# Mutating an antibody against a Lactobacillales ABC transporter

The target is an ABC transporter from Lactobacillales, or possibly one domain of it.

Target sequence: MSEGVINAIDHLLEIINQYQIEDVNPQIKTLMNLKGFLDANGILDEREKLDVYKSLFPPHGGLSDIYYWDDDFETRKEVNDSIESALKIIANYLLDR

Starting antibody Fv, numbered sequentially along each chain: VH: EVQLVQSGAEVKKPGSSVKVSCKASGGRFRHYAISWVRQAPGQGLEWMGGIVLYNDKTNYAQKFQGRVTITADESTSTAYMELSSLRSEDTAVYYCARGSPLFPDSIDSWGQGTLVTVSS VL: NFMLTQPHSVSESPGKTVTISCTRSSGSIDDYWDYWYQQRPGSAPTTVIYRDSDRPSGVPDRFSGSIDSSSNSASLTISGLKTEDEADYYCQSSETETDIIVFGGGTKLTVL

Here is the predicted structure of the unmutated complex.
């Protein structure tokens, strides 16, 4: 359901802001536009989903390259696990998995 | 494939208004963002404004704020651009252009253009 | 407000490679997507690059787009130039918070 992906987008945006993740500003805009469209009960077809996926997860850069460094292992693991969980939900929605 | 078909050429007097239409073929009008771009003779492309159709959110270039109004009619799958208080420097070809609500700054197809001539 | 600056004209021989630059006056080029349009005389523009480097269906792979953070610019590269590539080329970008769209001034490509 789109509610699950909307929650994942919100969580990811919170992490990006809280930990000042860089080099993803175009992806942030795409995530906000996707959320707005889904909040308005918009429905993406398969081609539209793939187009959004390519913008968020390009071959180089984008959301796939996010990694948070912290000297504290527990913090590093917790933050990166949260990022990975949110990215998986978003990617699975866009790839119809 | 989606095609954008615009209304025909117009000749207008200074001080009047013009309203150009842009009909989108296809069944997914709400899934469009429509931009209006003009090109004066021998000049470059100039963005005037746009509309995101699922929420009717409009945005206008500062140069045209107060003179341009962009609207849409889902029942006819048609977007409109109205430019008021016309001057001779508004003589141009006016294009409508389609993108998506997810990438409203993108353009993936263009209308054929509408020549508007402003002369006394 | 920002501006996109392109060279007024470029020329190159058939079979060669040309690069058209597009420099953004404010804001980082990395924070926005860039688009490229081709316009042949008497015709409406067509999109040749969207979101920095993606090609629409039907656009030959000899057209490529890139960005360069150090010069704050985007570039359109056309390899294996053909006489049919002779056209005006426009870059375009936006301002995220305002959704304002700006076109570059255009570059006339001549294929000698």
């Amino acid at each position: 359901m789109s509610e699950g992906v909307i929650n994942a987008i919100d969580h990811l945006l919170e992490i990006i802001n809280q930990y000042q993740i860089e080099d993803v500003n175009p992806q942030i805009k795409t995530l906000m536009n996707l959320k707005g469209f889904l909040d308005a009960n918009g429905i993406l077809d398969e081609r539209e989903k793939l187009d959004v996926y390519k913008s968020l997860f390009p071959p180089h850069g984008g959301l796939s390259d996010i990694y948070y460094w912290d000297d504290d292992f527990e913090t590093r693991k917790e933050v990166n696990d949260s990022i990975e969980s949110a990215l998986k939900i978003i990617a699975n929605y866009l790839l119809d998995r | 494939e989606v095609q954008l078909v615009q209304s025909g050429a117009e000749v207008k007097k200074p001080g009047s208004s013009v309203k150009v239409s842009c009909k989108a073929s296809g069944g997914r009008f709400r899934h469009y963002a429509i931009s209006w771009v003009r090109q004066a003779p021998g000049q470059g492309l100039e963005w005037m404004g746009g509309i995101v159709l699922y929420n009717d959110k409009t945005n206008y270039a500062q140069k045209f704020q107060g003179r341009v109004t962009i609207t849409a009619d889902e029942s006819t799958s048609t977007a409109y651009m109205e430019l008021s208080s016309l001057r001779s420097e508004d003589t141009a070809v006016y294009y409508c252009a389609r993108g998506s609500p997810l990438f409203p700054d993108s353009i993936d197809s263009w209308g054929q253009g509408t020549l508007v001539t402003v002369s006394s | 407000n920002f501006m996109l600056t392109q060279p007024h004209s470029v020329s190159e021989s058939p079979g060669k490679t040309v690069t058209i630059s597009c420099t953004r006056s404010s804001g980082s080029i990395d924070d926005y997507w860039d688009y490229w349009y081709q316009q042949r005389p008497g015709s409406a523009p067509t999109t040749v690059i969207y979101r920095d480097s993606d090609r629409p269906s039907g656009v030959p792979d000899r057209f490529s787009g890139s960005i360069d953070s150090s010069s704050n610019s985007a570039s359109l590269t056309i390899s294996g130039l053909k006489t049919e590539d002779e056209a005006d080329y426009y870059c375009q970008s936006s301002e995220t918070e305002t959704d304002i769209i700006v076109f570059g001034g255009g570059t006339k490509l001549t294929v000698l």

All structures and changes in binding described here are computed, not measured.

## The light-chain loops

What does D to H at light-chain position 31, in CDR-L1, do?

Result: The design is predicted to bind about as well as the starting antibody, which remains the baseline. The aspartate hydrogen-bonds to target N25 and rests against it, whereas histidine only grazes target P26. The N25 contact seems dispensable, although changes elsewhere in the interface may mask its loss.

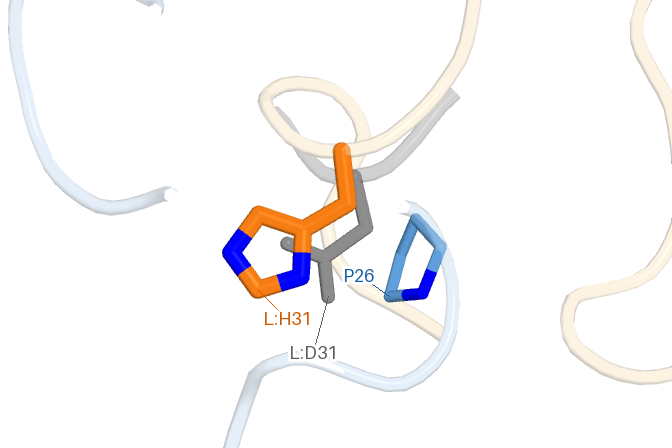
D to H at light-chain position 31 near target P26, with the old binder overlaid on the new pose, the old side chain gray, the new one orange and target residues blue. These views use one predicted model apiece and draw its polar contacts as dashes; the discussion ignores those that don't recur across predictions.

What about R to Y at light-chain position 51, in CDR-L2?

Result: This design is a poorer predicted binder and is set aside. Arginine forms a salt bridge with target D51 and touches target S55. Tyrosine lies against D51 but cannot complement its charge. The pose also shifts and heavy-chain R28 loses its salt bridges, so the cause may not be purely local.

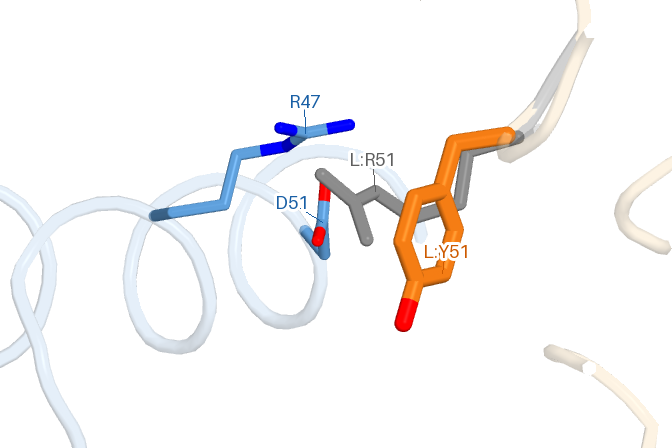
R to Y at light-chain position 51 near target R47 and D51, with the old binder overlaid on the new pose.

## The heavy chain around target F37 and I43

How does H to N at heavy-chain position 31, in CDR-H1, fare?

Result: The design is predicted to bind better and becomes the baseline. Like histidine, asparagine touches target F37 and hydrogen-bonds to target E48, but its amide also bonds to the backbone of target I43. Anchoring that loop may explain the gain. Meanwhile, heavy-chain R28 trades its salt bridges with target D45 and E48 for contact with I43.

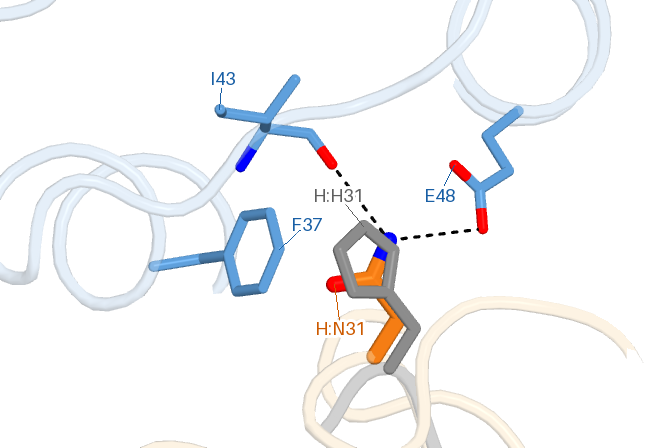
H to N at heavy-chain position 31, with target F37, I43 and E48.

What follows from P to Q at heavy-chain position 101, in CDR-H3?

Result: Binding is less likely, by the model, so proline stays. Both residues touch target F37, but heavy-chain Y54 loses its hydrogen bond to the F37 backbone. The longer glutamine may disturb the fit around that residue.

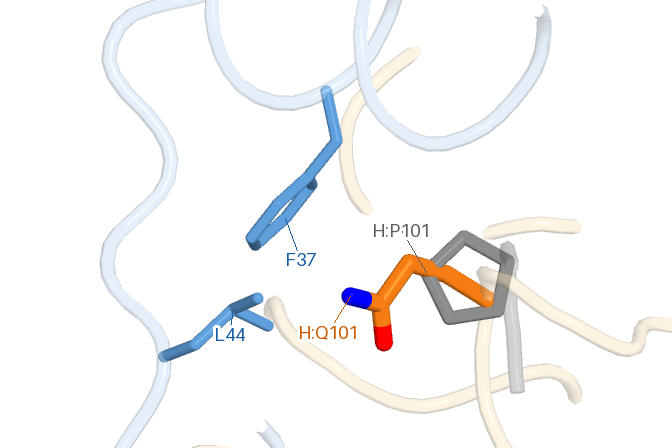
P to Q at heavy-chain position 101, with target F37 and L44.

And R to M at heavy-chain position 28, in CDR-H1?

Result: The mutation makes a poorer predicted binder and is dropped. Arginine rests on target I43 and hydrogen-bonds to its backbone, while methionine finds no lasting contact. The bond from heavy-chain Y54 to target F37 also disappears. This loop appears to suit a long hydrogen-bond donor.

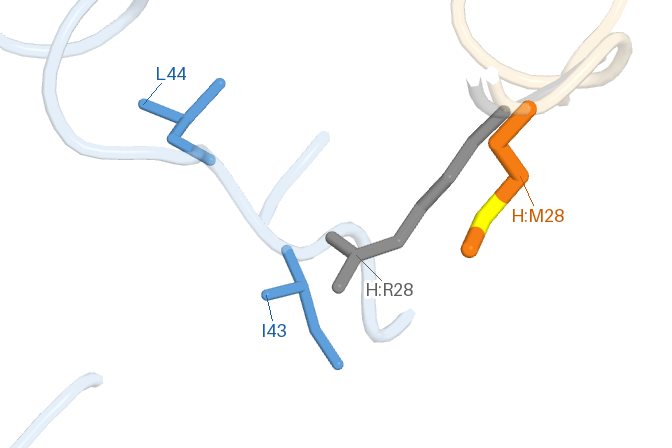
R to M at heavy-chain position 28, with target I43 and L44.

## Along the target from E48 to S55

What does R to Y at light-chain position 51 do on this baseline?

Result: The design is predicted to bind worse, and arginine stays. Tyrosine gives up the salt bridge to target D51 and the contact with target S55, with no stable contact of its own. This again suggests that the charge pair matters.

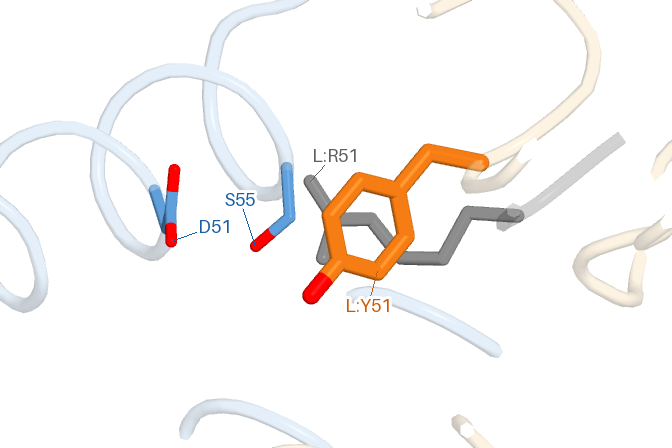
R to Y at light-chain position 51, with target D51 and S55.

How about F to Y at heavy-chain position 103, in CDR-H3?

Result: Predicted binding is essentially unchanged, and the baseline stands. The ring still meets target T30 and S55, gaining a hydrogen bond to S55 but losing contact with target V52. The polar gain and nonpolar loss may cancel.

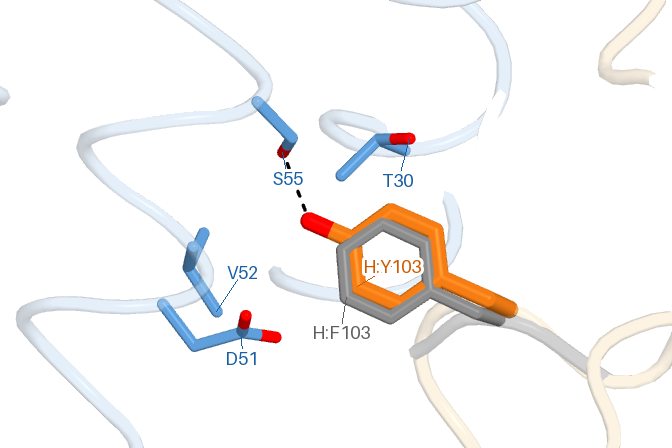
F to Y at heavy-chain position 103, with target T30, D51, V52 and S55.

What happens with N to G at heavy-chain position 31?

Result: By the model, this design is less likely to bind, so asparagine is kept. Lacking a side chain, glycine only brushes target F37 and E48, and the hydrogen bonds to target I43 and E48 vanish. Heavy-chain R28 also stops resting on I43. The loss of these contacts probably accounts for the decline.

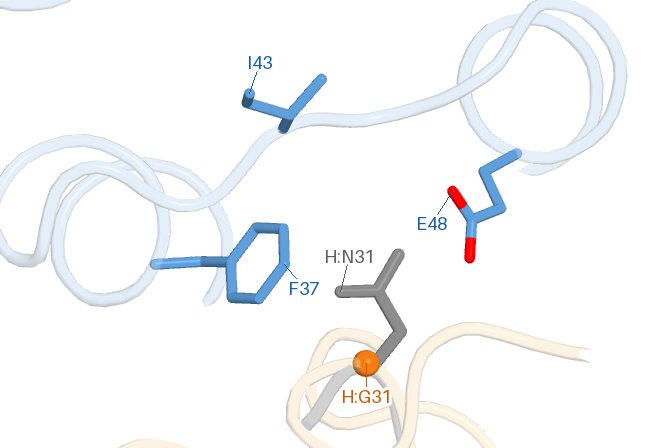
N to G at heavy-chain position 31, with target F37, I43 and E48.

What comes of pairing D to E at heavy-chain position 108, in CDR-H3, with D to F at light-chain position 54, in CDR-L2?

Result: The pair gives a better predicted binder, and both mutations enter the baseline. Neither aspartate has a lasting target contact. The new phenylalanine lies against target K54, whose long hydrocarbon stem can suit an aromatic ring, and light-chain R51 now hydrogen-bonds to target S55. The glutamate approaches target D51, a meeting of like charges that is normally unfavorable. Neither mutation is tested alone, so neither can take the credit.

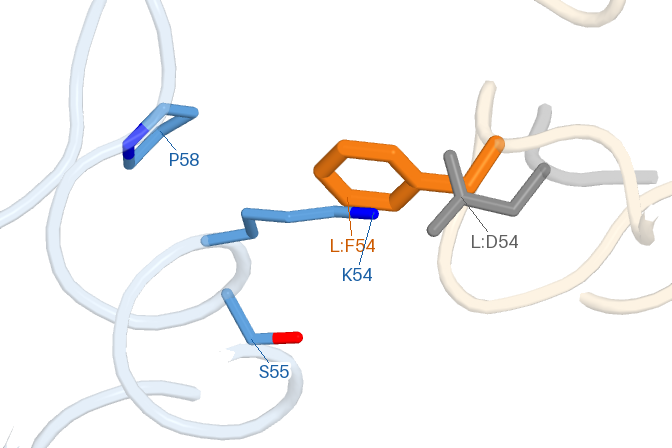
D to F at light-chain position 54, with target K54, S55 and P58.

## The helical surface at target F37 and D51

What is the effect of Y to I at heavy-chain position 54, in CDR-H2?

Result: The design is predicted to bind worse and is not kept. Tyrosine spreads across target G36, F37 and A40, whereas isoleucine reaches only F37. A broad ring probably covers the surface left open by the small glycine and alanine better than a branched side chain does.

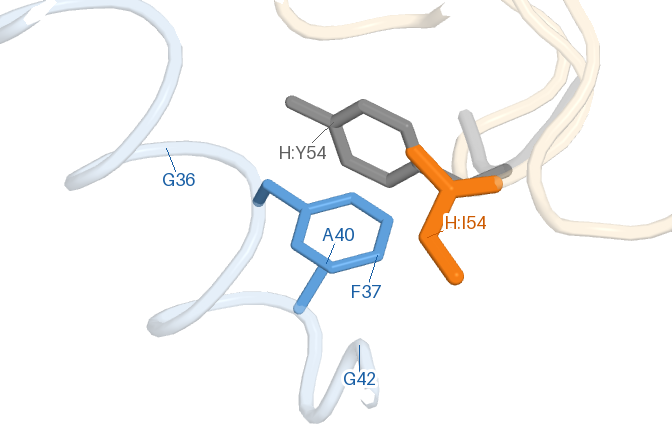
Y to I at heavy-chain position 54, with target G36, F37, A40 and G42.

With light-chain F54 present, how does R to Y at light-chain position 51 fare?

Result: It again yields a poorer predicted binder, leaving the baseline in place. Tyrosine touches target S55, but arginine's hydrogen bond to S55 and salt bridge to target D51 are gone. No other contacts change, which strengthens the case for these polar interactions.

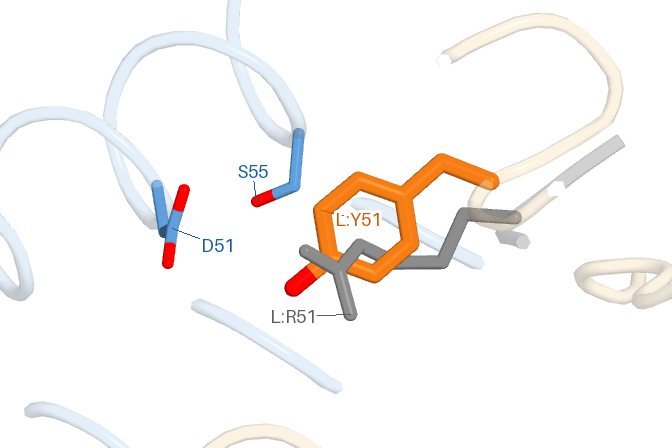
R to Y at light-chain position 51, with target D51 and S55.

What about N to Y at heavy-chain position 31?

Result: The design is about as likely to bind, by the model, and asparagine stays. Tyrosine lies against target F37 and G42 but lacks the hydrogen bonds to target I43 and E48. Its added contact may compensate, as may the salt bridges that heavy-chain R28 regains with target D45 and E48.

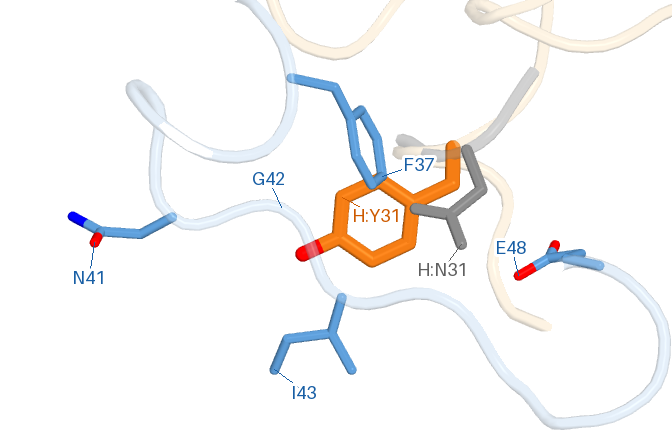
N to Y at heavy-chain position 31, with target F37, N41, G42, I43 and E48.

What does F to T at heavy-chain position 103 do?

Result: Predicted binding hardly moves, and the mutation is not adopted. The ring contacts target T30, V52 and S55, while threonine only skims T30. Light-chain F54 also leaves target K54. The contacts do not explain why these losses cost so little.

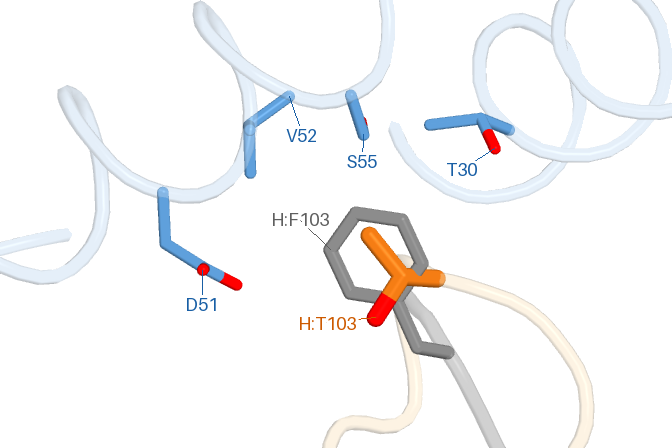
F to T at heavy-chain position 103, with target T30, D51, V52 and S55.

And P to T at heavy-chain position 101?

Result: This design is predicted to bind about as well as the baseline, which is retained. Threonine is close to proline in size and keeps the contact with target F37, so it plausibly fills the same space.

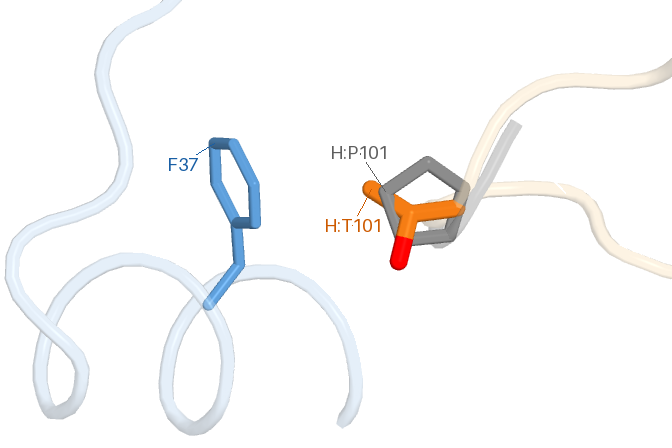
P to T at heavy-chain position 101, with target F37.

What follows from N to L at heavy-chain position 31?

Result: The design is predicted to bind far worse and is discarded. Leucine still touches target F37, but its side chain cannot hydrogen-bond to target I43 or E48. Heavy-chain R28 stops resting on I43 without regaining the salt bridges seen with tyrosine. A purely nonpolar group may be costly beside these polar partners.

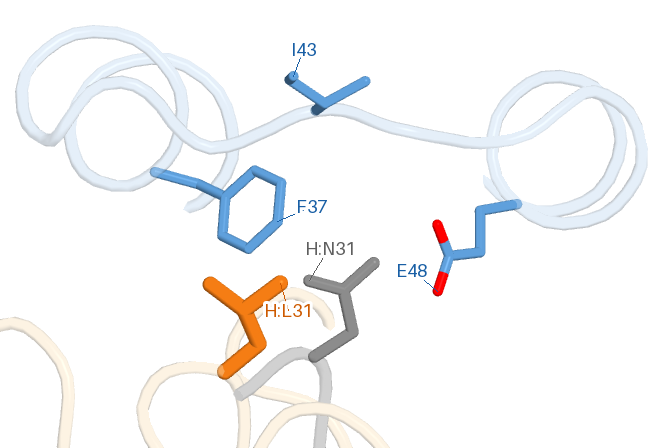
N to L at heavy-chain position 31, with target F37, I43 and E48.

How does P to A at heavy-chain position 101 fare?

Result: By the model, the design is more likely to bind, and it becomes the baseline. Proline touches target F37, while alanine has no persistent target contact. Heavy-chain N31 settles against target E48, and heavy-chain L102 loses touch with target V52. These contacts offer no clear explanation, but relief of crowding would fit the trend across glutamine, threonine and alanine.

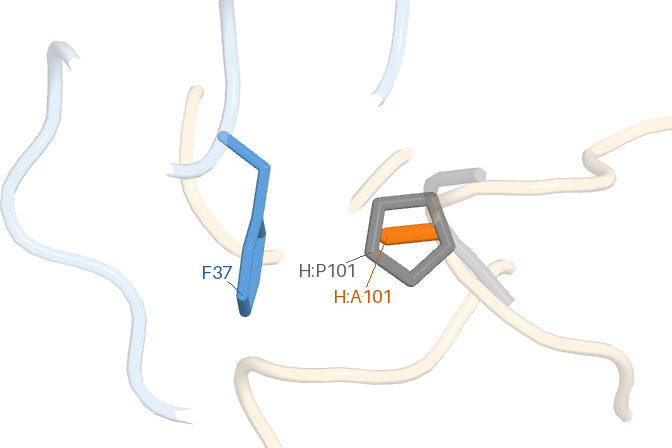
P to A at heavy-chain position 101, with target F37.

## CDR-L1 and target P26

What happens with Y to S at light-chain position 32 together with W to F at light-chain position 33?

Result: Predicted binding stays about level, and neither mutation is kept. Serine, like tyrosine, only grazes target P26. Phenylalanine preserves tryptophan's contact with P26 but no longer reaches target S55, a loss that seems tolerable in this pairing.

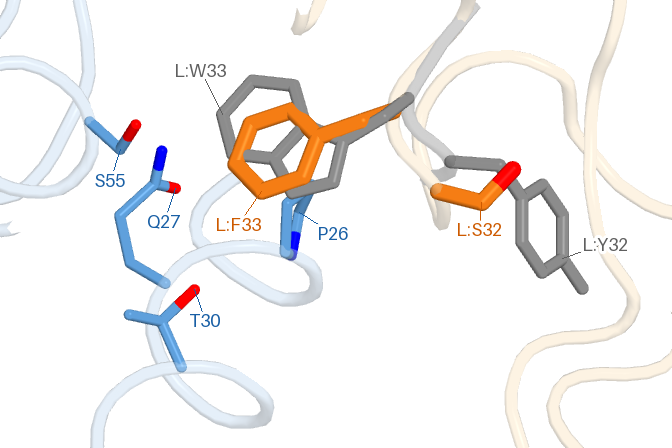
Y to S at light-chain position 32 and W to F at light-chain position 33, with target P26, Q27, T30 and S55.

## The whole interface

The best design carries H to N at position 31, P to A at position 101 and D to E at position 108 in the heavy chain, plus D to F at light-chain position 54. It is predicted to bind far better than the starting antibody, and its interface is modelled with confidence.

Final sequence: VH: EVQLVQSGAEVKKPGSSVKVSCKASGGRFRNYAISWVRQAPGQGLEWMGGIVLYNDKTNYAQKFQGRVTITADESTSTAYMELSSLRSEDTAVYYCARGSALFPDSIESWGQGTLVTVSS VL: NFMLTQPHSVSESPGKTVTISCTRSSGSIDDYWDYWYQQRPGSAPTTVIYRDSFRPSGVPDRFSGSIDSSSNSASLTISGLKTEDEADYYCQSSETETDIIVFGGGTKLTVL

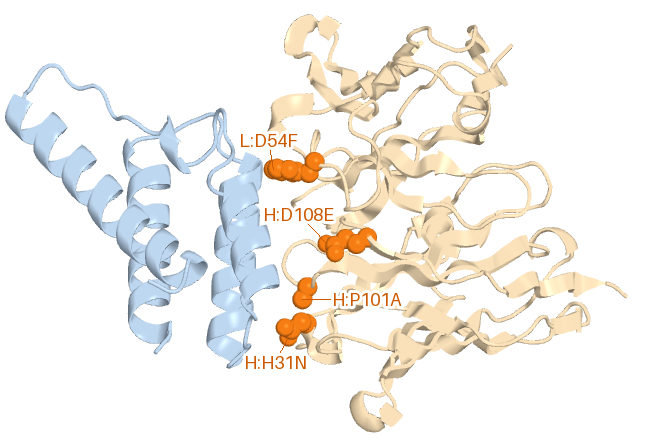
The final complex, with the target pale blue, the binder pale orange and side chains that differ from the start as orange spheres.

What does this target want from a binder?

The predictions favor a broad aromatic ring at heavy-chain position 54, over target G36, F37 and A40. Nearby, they favor hydrogen-bonding side chains: heavy-chain N31 for target I43 and E48, and heavy-chain R28 beside I43. Tyrosine is tolerated at heavy-chain position 31, and small alanine does best of the residues tried at heavy-chain position 101. Opposite target D51, they consistently prefer the positive light-chain R51 to tyrosine. Heavy-chain E108 and light-chain F54 are supported only as a pair.

Heavy-chain L102 sits among target L34, F37 and L44, and light-chain T96 and D99 engage target K29, but their importance is untested. Heavy-chain position 103 and light-chain positions 31 to 33 tolerate the mutations tried.

The predictions argue against tyrosine at light-chain position 51 and, in the heavy chain, against methionine at 28, isoleucine at 54, glutamine at 101, and glycine or especially leucine at 31.